The target is the phosphopantetheine attachment site from Fontibacillus.

Target sequence: MSDINKFMSILKIIMETESINFLLDNPEVDLREHGLTSIKFIQLSTLIEEAYGIVFSDLDLLFDSFCSVSKIMTMLSKYEVILN

Starting nanobody, numbered sequentially along the chain: QVQLVESGGGSVQPGGSLRLSCVVSGYWDSIHYMGWFRQVPGKGLEWVSGIRLRRGRPYYADSVKGRFTISQDNAKNTVYLQMNSLKPEDTAMYYCAALTVYLDDLSVYTYWGKGTQVTVSS

Modelled complex:
């Protein structure tokens, strides 16, 4: 329904965690220490592109740019997806 | 179903070139992304390169930019990875992956090949 609820669902599915609220409450936490692998980074970015109808540039599709909730939210705002 | 078969691996000296192929059987038109991952024994998978099939948009890890080129041939249901200026640190098992996205339930299905070995040594 809302863009934030869609994002929470995507993150929960990809991270395979019941601790999603912890990650959202601590947006600077390094997701790589909480199970984000390189394949999950690609799965996450692919699902985000399809769900929000965006296309990441080659300069933006970097593992280090998706390794925290805050970085993902910043990336999405760059593509005019505002999570409320 | 989607099945992936990699080929093109082998042994080369530093500075050499190899071209990997990944042939898809099954639902080619349903695939949103194809890419290459590599693994050294005892380490995790490292993303190398990928391509968004419907737009033909390639992406590269920083470690391979300028040396590797990914491309697609829709007529042959195939993705290629041209690897130039190979270094010993490129030595790994290379796996092809295909991702299919279903927006109805926000799911991603990932299909893997069995891998092809690349060895760069003098």

All structures and binding outcomes described here are computed, and none has been measured experimentally.

The first variant combines Arg52Glu in the binder's CDR2 with Leu103Gly in CDR3, and it ranks far worse than the starting design, which remains the reference. Arg52 forms a hydrogen bond with target Thr46 and a salt bridge with Glu49, while Leu103 lies against target Glu50 and Ala51. The variant cannot be placed reliably on the target. Charge repulsion from Glu49 and the loss of the leucine side chain are both plausible causes.

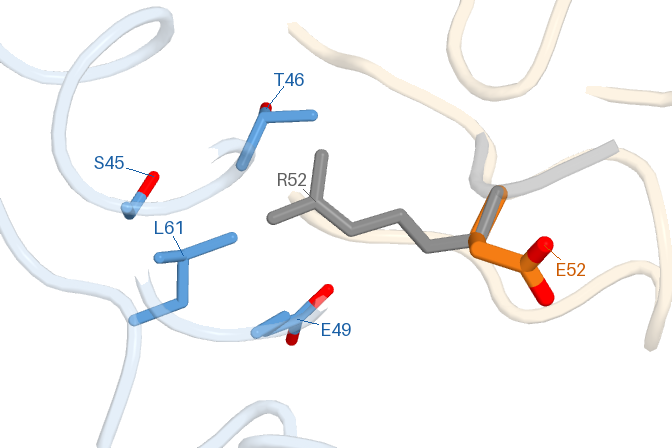
Arg52Glu, overlaid on the earlier pose near target Thr46 and Glu49, with the old side chain gray, the new one orange and target residues blue. Each close-up shows one of several predicted models, with close polar atoms joined by dashes; the text goes by what most predictions agree on, which may be fewer bonds.

With Tyr33Phe in CDR1, computed binding goes down, and the mutation is discarded. Either ring rests on target Ile42, but elsewhere binder Phe37 loses contact with target Ser38, and binder Leu106 with target Leu47. The tyrosine hydroxyl has no evident partner, so its apparent value is not explained locally.

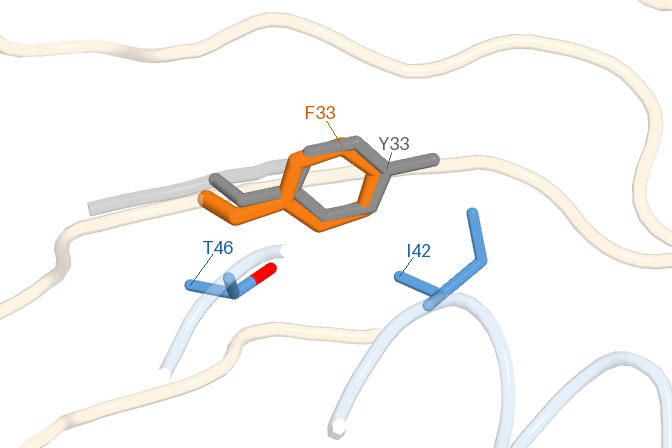
Tyr33Phe beside target Ile42 and Thr46.

Leu99Ile in CDR3 is expected to enhance affinity, and this variant becomes the reference. Both isomers contact Ile42, Gln43 and Thr46 on a target helix, and binder Leu106 now also reaches target Ile13. Isoleucine branches closer to the backbone, which may suit the helix surface or steady the loop.

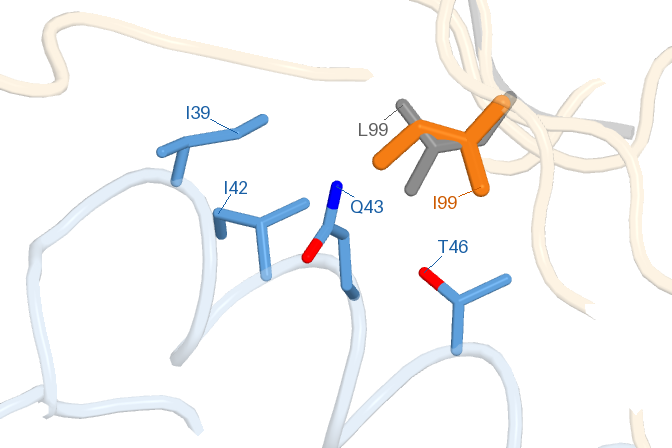
Leu99Ile among target Ile39, Ile42, Gln43 and Thr46.

Pairing Tyr59Phe in CDR2 with Leu106Met in CDR3 gives a much poorer predicted binder, and neither is kept. Tyr59 hydrogen-bonds to the backbone of target Phe56 and contacts Phe56, Ser57, Asp58 and Leu61, of which phenylalanine retains only Asp58 and Leu61. Leu106 meets target Ile10, Ile13 and Leu47, whereas the more flexible methionine meets only Ile10. The backbone hydrogen bond from binder Leu45 to target Ser38 also disappears.

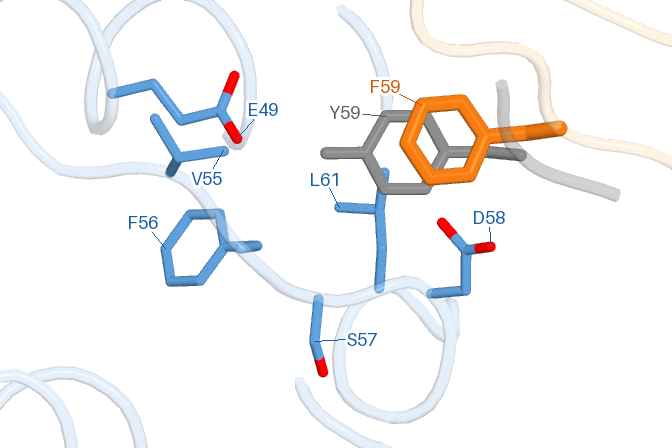
Tyr59Phe beside target Phe56, Ser57, Asp58 and Leu61.

Tyr59Phe alone ranks worse, so the reference stands. Without the hydroxyl, the ring again loses its bond to target Phe56, and the bond between binder Leu45 and target Ser38 is again missing. A large ring lacking its polar anchor may sit poorly here. The decline is smaller than for the pair, suggesting that Leu106Met adds a cost of its own.

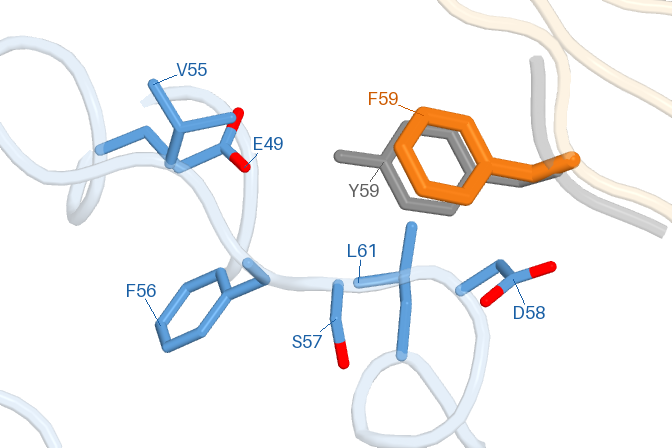
The single mutation Tyr59Phe near target Phe56, Asp58 and Leu61.

His32Asn in CDR1 is computed to be favorable and is carried forward. Histidine simply leans against target Glu50, whereas asparagine keeps that contact and adds a hydrogen bond. Its compact amide is probably better placed to donate to the carboxylate.

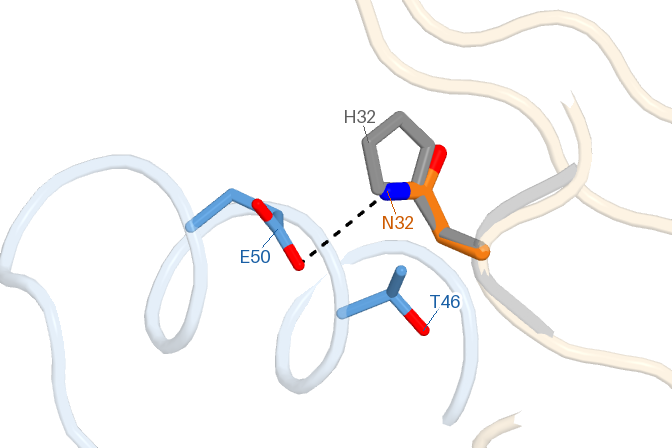
His32Asn next to target Thr46 and Glu50.

Tyr59Val leaves computed binding about the same and is not adopted. Like phenylalanine, valine contacts target Asp58 and Leu61 and gives up the bond to Phe56. That bond therefore cannot be indispensable. A small hydrophobic group may settle more easily than an unanchored ring, although the contacts do not explain the difference.

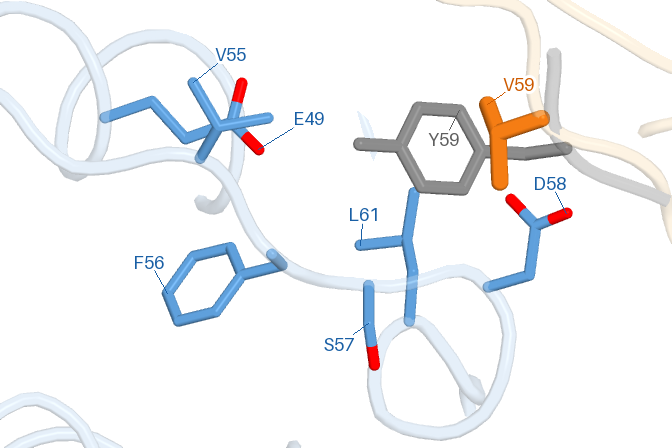
Tyr59Val near target Phe56, Asp58 and Leu61.

Ile99His sends computed binding sharply down, and isoleucine stays. Histidine in this CDR3 position still meets target Ile42 and Gln43 but loses Thr46, and binder Leu106 no longer reaches target Ile13. A flat, polar ring seems a poor substitute for an aliphatic side chain on this part of the helix.

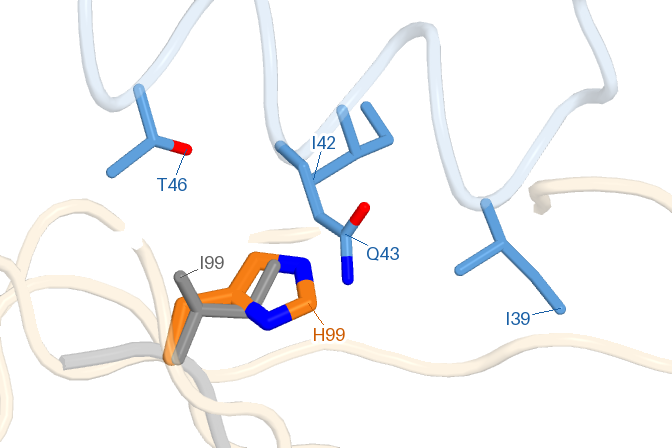
Ile99His among target Ile39, Ile42, Gln43 and Thr46.

Together, Arg57Lys in CDR2 and Val108Leu in CDR3 yield a better predicted binder, which becomes the reference. Arg57 hydrogen-bonds to the backbone of target Phe56, while lysine instead lies along Val55 and forms a salt bridge with Asp58. Leu108 covers target Gln43 and Leu47 as valine does, with a larger side chain, and binder Leu106 loses target Ile10. The gain could come from the new charge pair, fuller packing or both.

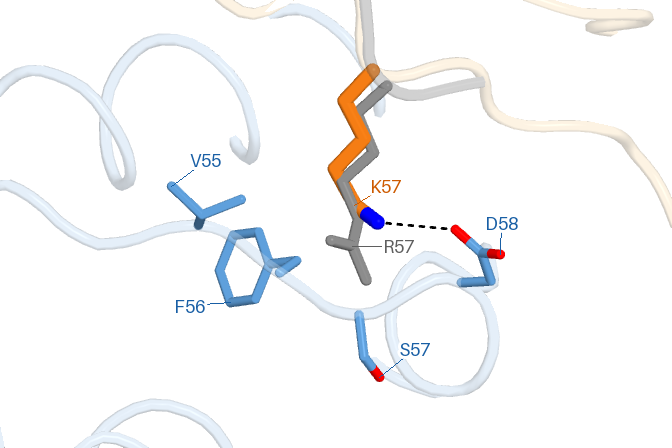
Arg57Lys alongside target Val55, Phe56, Ser57 and Asp58.

Pro58Ala in CDR2 ranks about level with the reference and is set aside. Both residues only graze target Asp58, and the backbone restraint of proline appears to matter little.

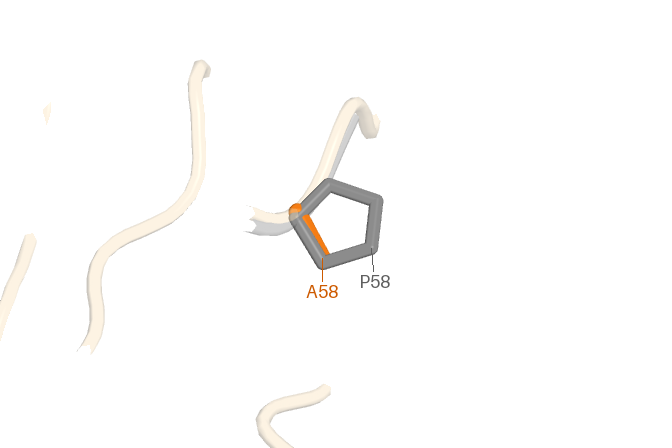
Pro58Ala, with no target residue near enough to draw.

Met34Val in CDR1 is computed to be neutral, so methionine is retained. Neither side chain makes lasting contact with the target. A hydrogen bond appears between binder Tyr59 and target Glu49, without a discernible benefit.

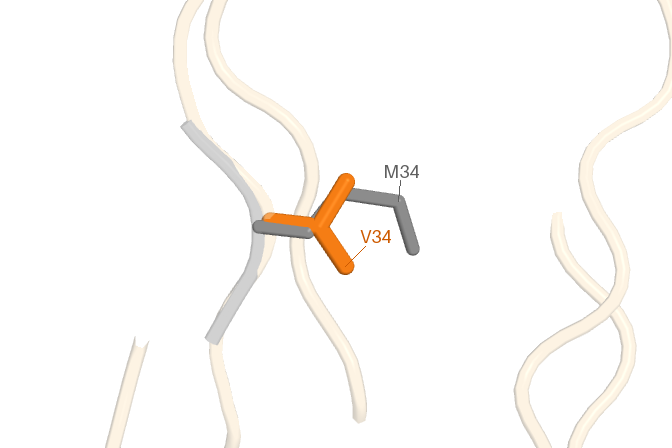
Met34Val, with no target residue close enough to be shown.

The combination of Tyr59Trp in CDR2 and Thr110Leu in CDR3 is expected to reduce affinity greatly, and it is rejected. Tryptophan keeps target Leu61 but exchanges Phe56 and Asp58 for Ile42, and the salt bridge from binder Lys57 to Asp58 breaks. Thr110 hydrogen-bonds to target Gln43, whereas leucine has no polar group to offer and only brushes Ile39 and Gln43. Either mutation could contribute.

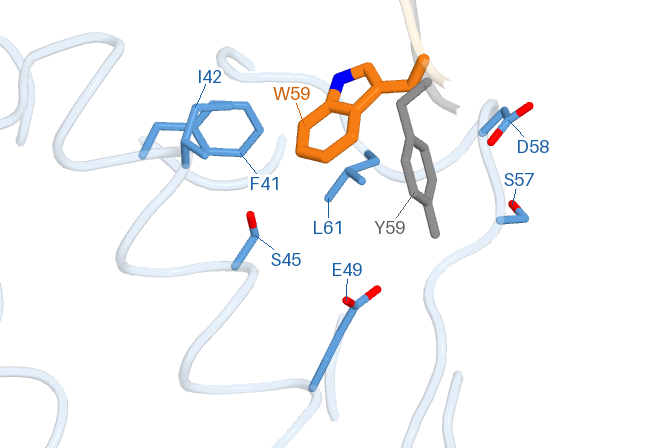
Tyr59Trp near target Phe41, Ile42, Asp58 and Leu61.

Ile99Leu with Thr110Lys, both in CDR3, ranks far worse, leaving the reference in place. Leucine holds target Gln43 and Thr46 but here loses Ile42, and lysine lies against Gln43 without the hydrogen bond that threonine makes. The reversal at position 99 undoes an earlier gain, and lysine may be too long and mobile to replace threonine, but their shares cannot be separated.

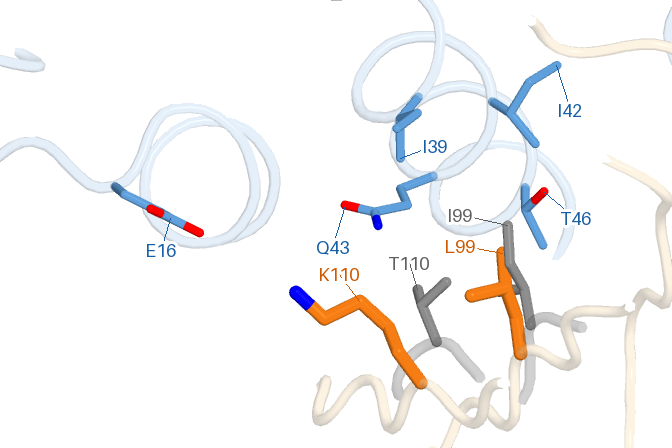
Ile99Leu and Thr110Lys with target Glu16, Ile39, Ile42, Gln43 and Thr46.

On its own, Tyr59Trp is computed to be unfavorable and is dropped. The bulkier ring again turns toward target Ile42, and binder Lys57 again loses Asp58. Binder Arg52 takes over the bond to the backbone of target Phe56, apparently without compensating. Since the decline is milder than with Thr110Leu present, threonine probably contributes at position 110.

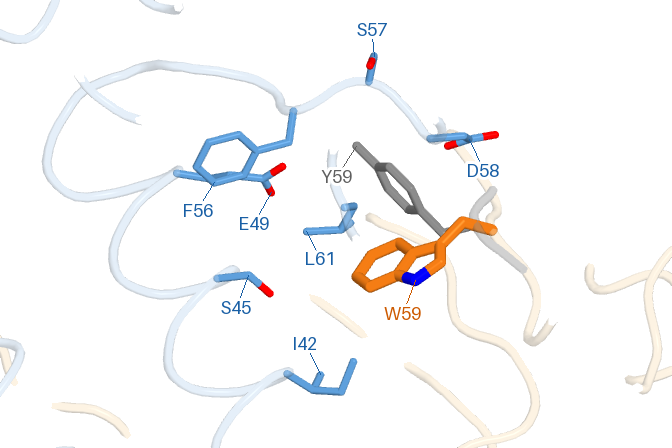
The single mutation Tyr59Trp near target Ile42, Phe56, Asp58 and Leu61.

Computed binding hardly moves with Arg55Tyr in CDR2, and arginine is kept. Both side chains rest on target Val55, suggesting that this contact uses nonpolar surface and does not need the charge.

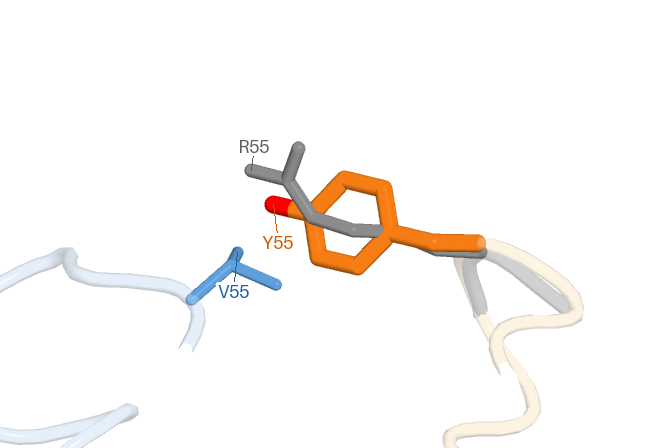
Arg55Tyr against target Val55.

Leu53Ile, also in CDR2, is an equivalent predicted binder and does not replace the reference. Neither isomer engages the target consistently, which may be why the branching makes no difference.

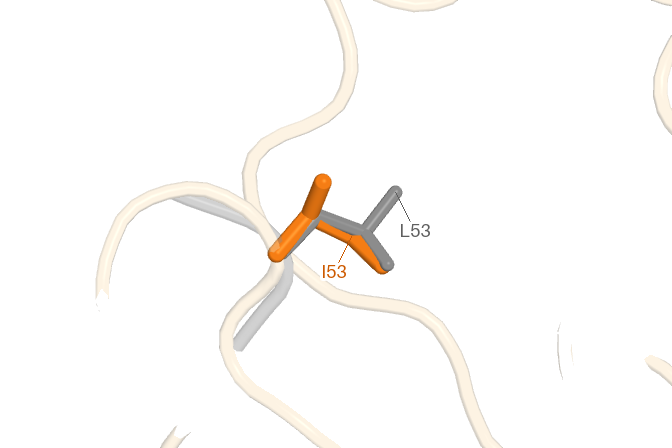
Leu53Ile, with no target residue within drawing distance.

Asp105Thr in CDR3 ranks much the same as the reference and is not taken up. The mutation removes a negative charge, but neither residue has a stable partner on the target.

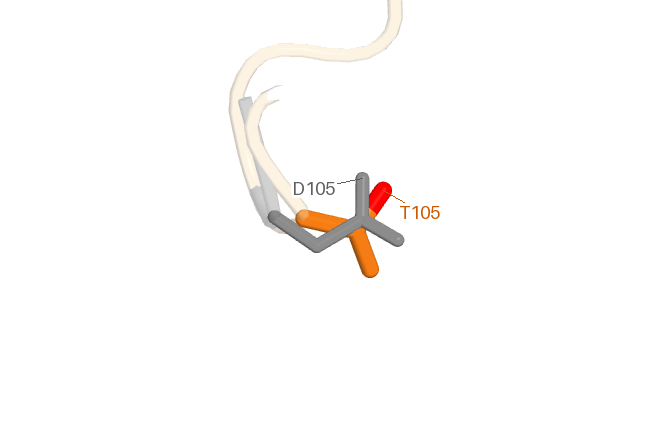
Asp105Thr, with no target residue close enough to appear.

Tyr59Glu in CDR2 is computed to be strongly unfavorable, and tyrosine remains. Glutamate loses target Phe56 and Asp58 and scarcely reaches Leu61, while binder Lys57 slips off target Val55. The carboxylate probably fares badly because it replaces hydrophobic surface and brings negative charge near target Glu49 and Asp58.

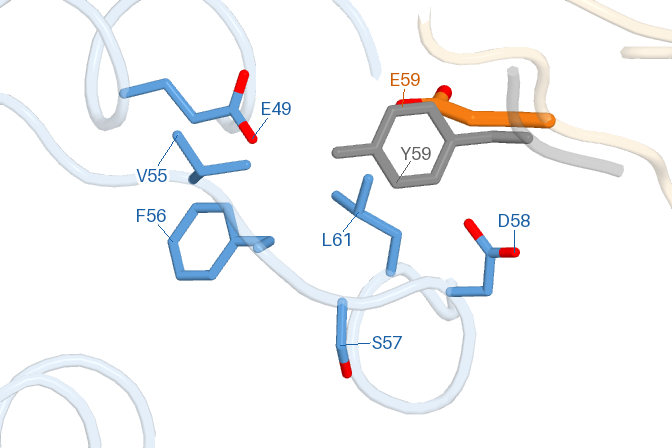
Tyr59Glu near target Glu49, Phe56, Asp58 and Leu61.

The best design carries His32Asn, Arg57Lys, Leu99Ile and Val108Leu. It is a far better predicted binder than the starting nanobody, and its interface is modelled with confidence.

Its sequence is: QVQLVESGGGSVQPGGSLRLSCVVSGYWDSINYMGWFRQVPGKGLEWVSGIRLRRGKPYYADSVKGRFTISQDNAKNTVYLQMNSLKPEDTAMYYCAAITVYLDDLSLYTYWGKGTQVTVSS

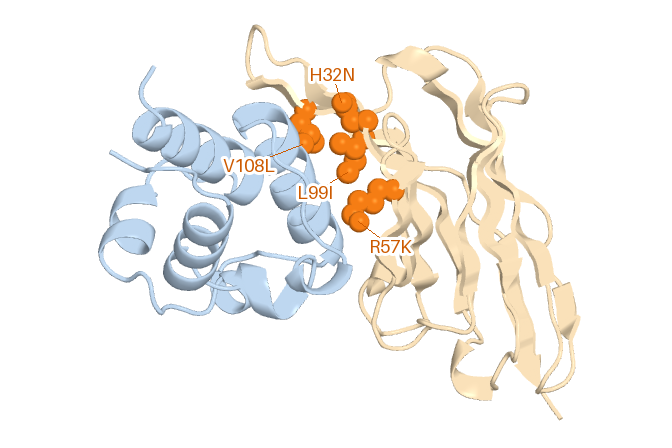
The final complex, with the target pale blue, the binder pale orange and side chains that differ from the start as orange spheres.

The predictions favor a binder that covers the target's helical face from Ile39 to Leu47 with hydrophobic side chains. Binder Tyr33, Phe37, Trp47 and Ile99 gather around target Ile42, Trp112 covers Ile39, and Val101 and Leu108 meet Leu47. Position 99 does best with isoleucine, ahead of leucine and histidine, and position 33 prefers tyrosine to phenylalanine. Hydrogen bonds from the Leu45 backbone to target Ser38 and from Thr110 to target Gln43 border this patch, and a small polar residue appears preferable at 110.

The target's acidic residues are matched by donors and positive charges. Binder Asn32 and Arg54 engage Glu50, Arg52 pairs with Glu49, and Lys57 pairs with Asp58, although the benefit of Lys57 cannot be separated from that of Leu108. Against the target loop bearing Phe56 and Leu61, binder position 59 accepts tyrosine or the smaller valine, but fares worse with phenylalanine or tryptophan and far worse with glutamate. Binder positions 34, 53, 55, 58 and 105 tolerate the substitutions tried. The predictions argue against negative charge facing the target's carboxylates, a polar ring at position 99, and changes that disturb the CDR3 contacts at 106 and 110.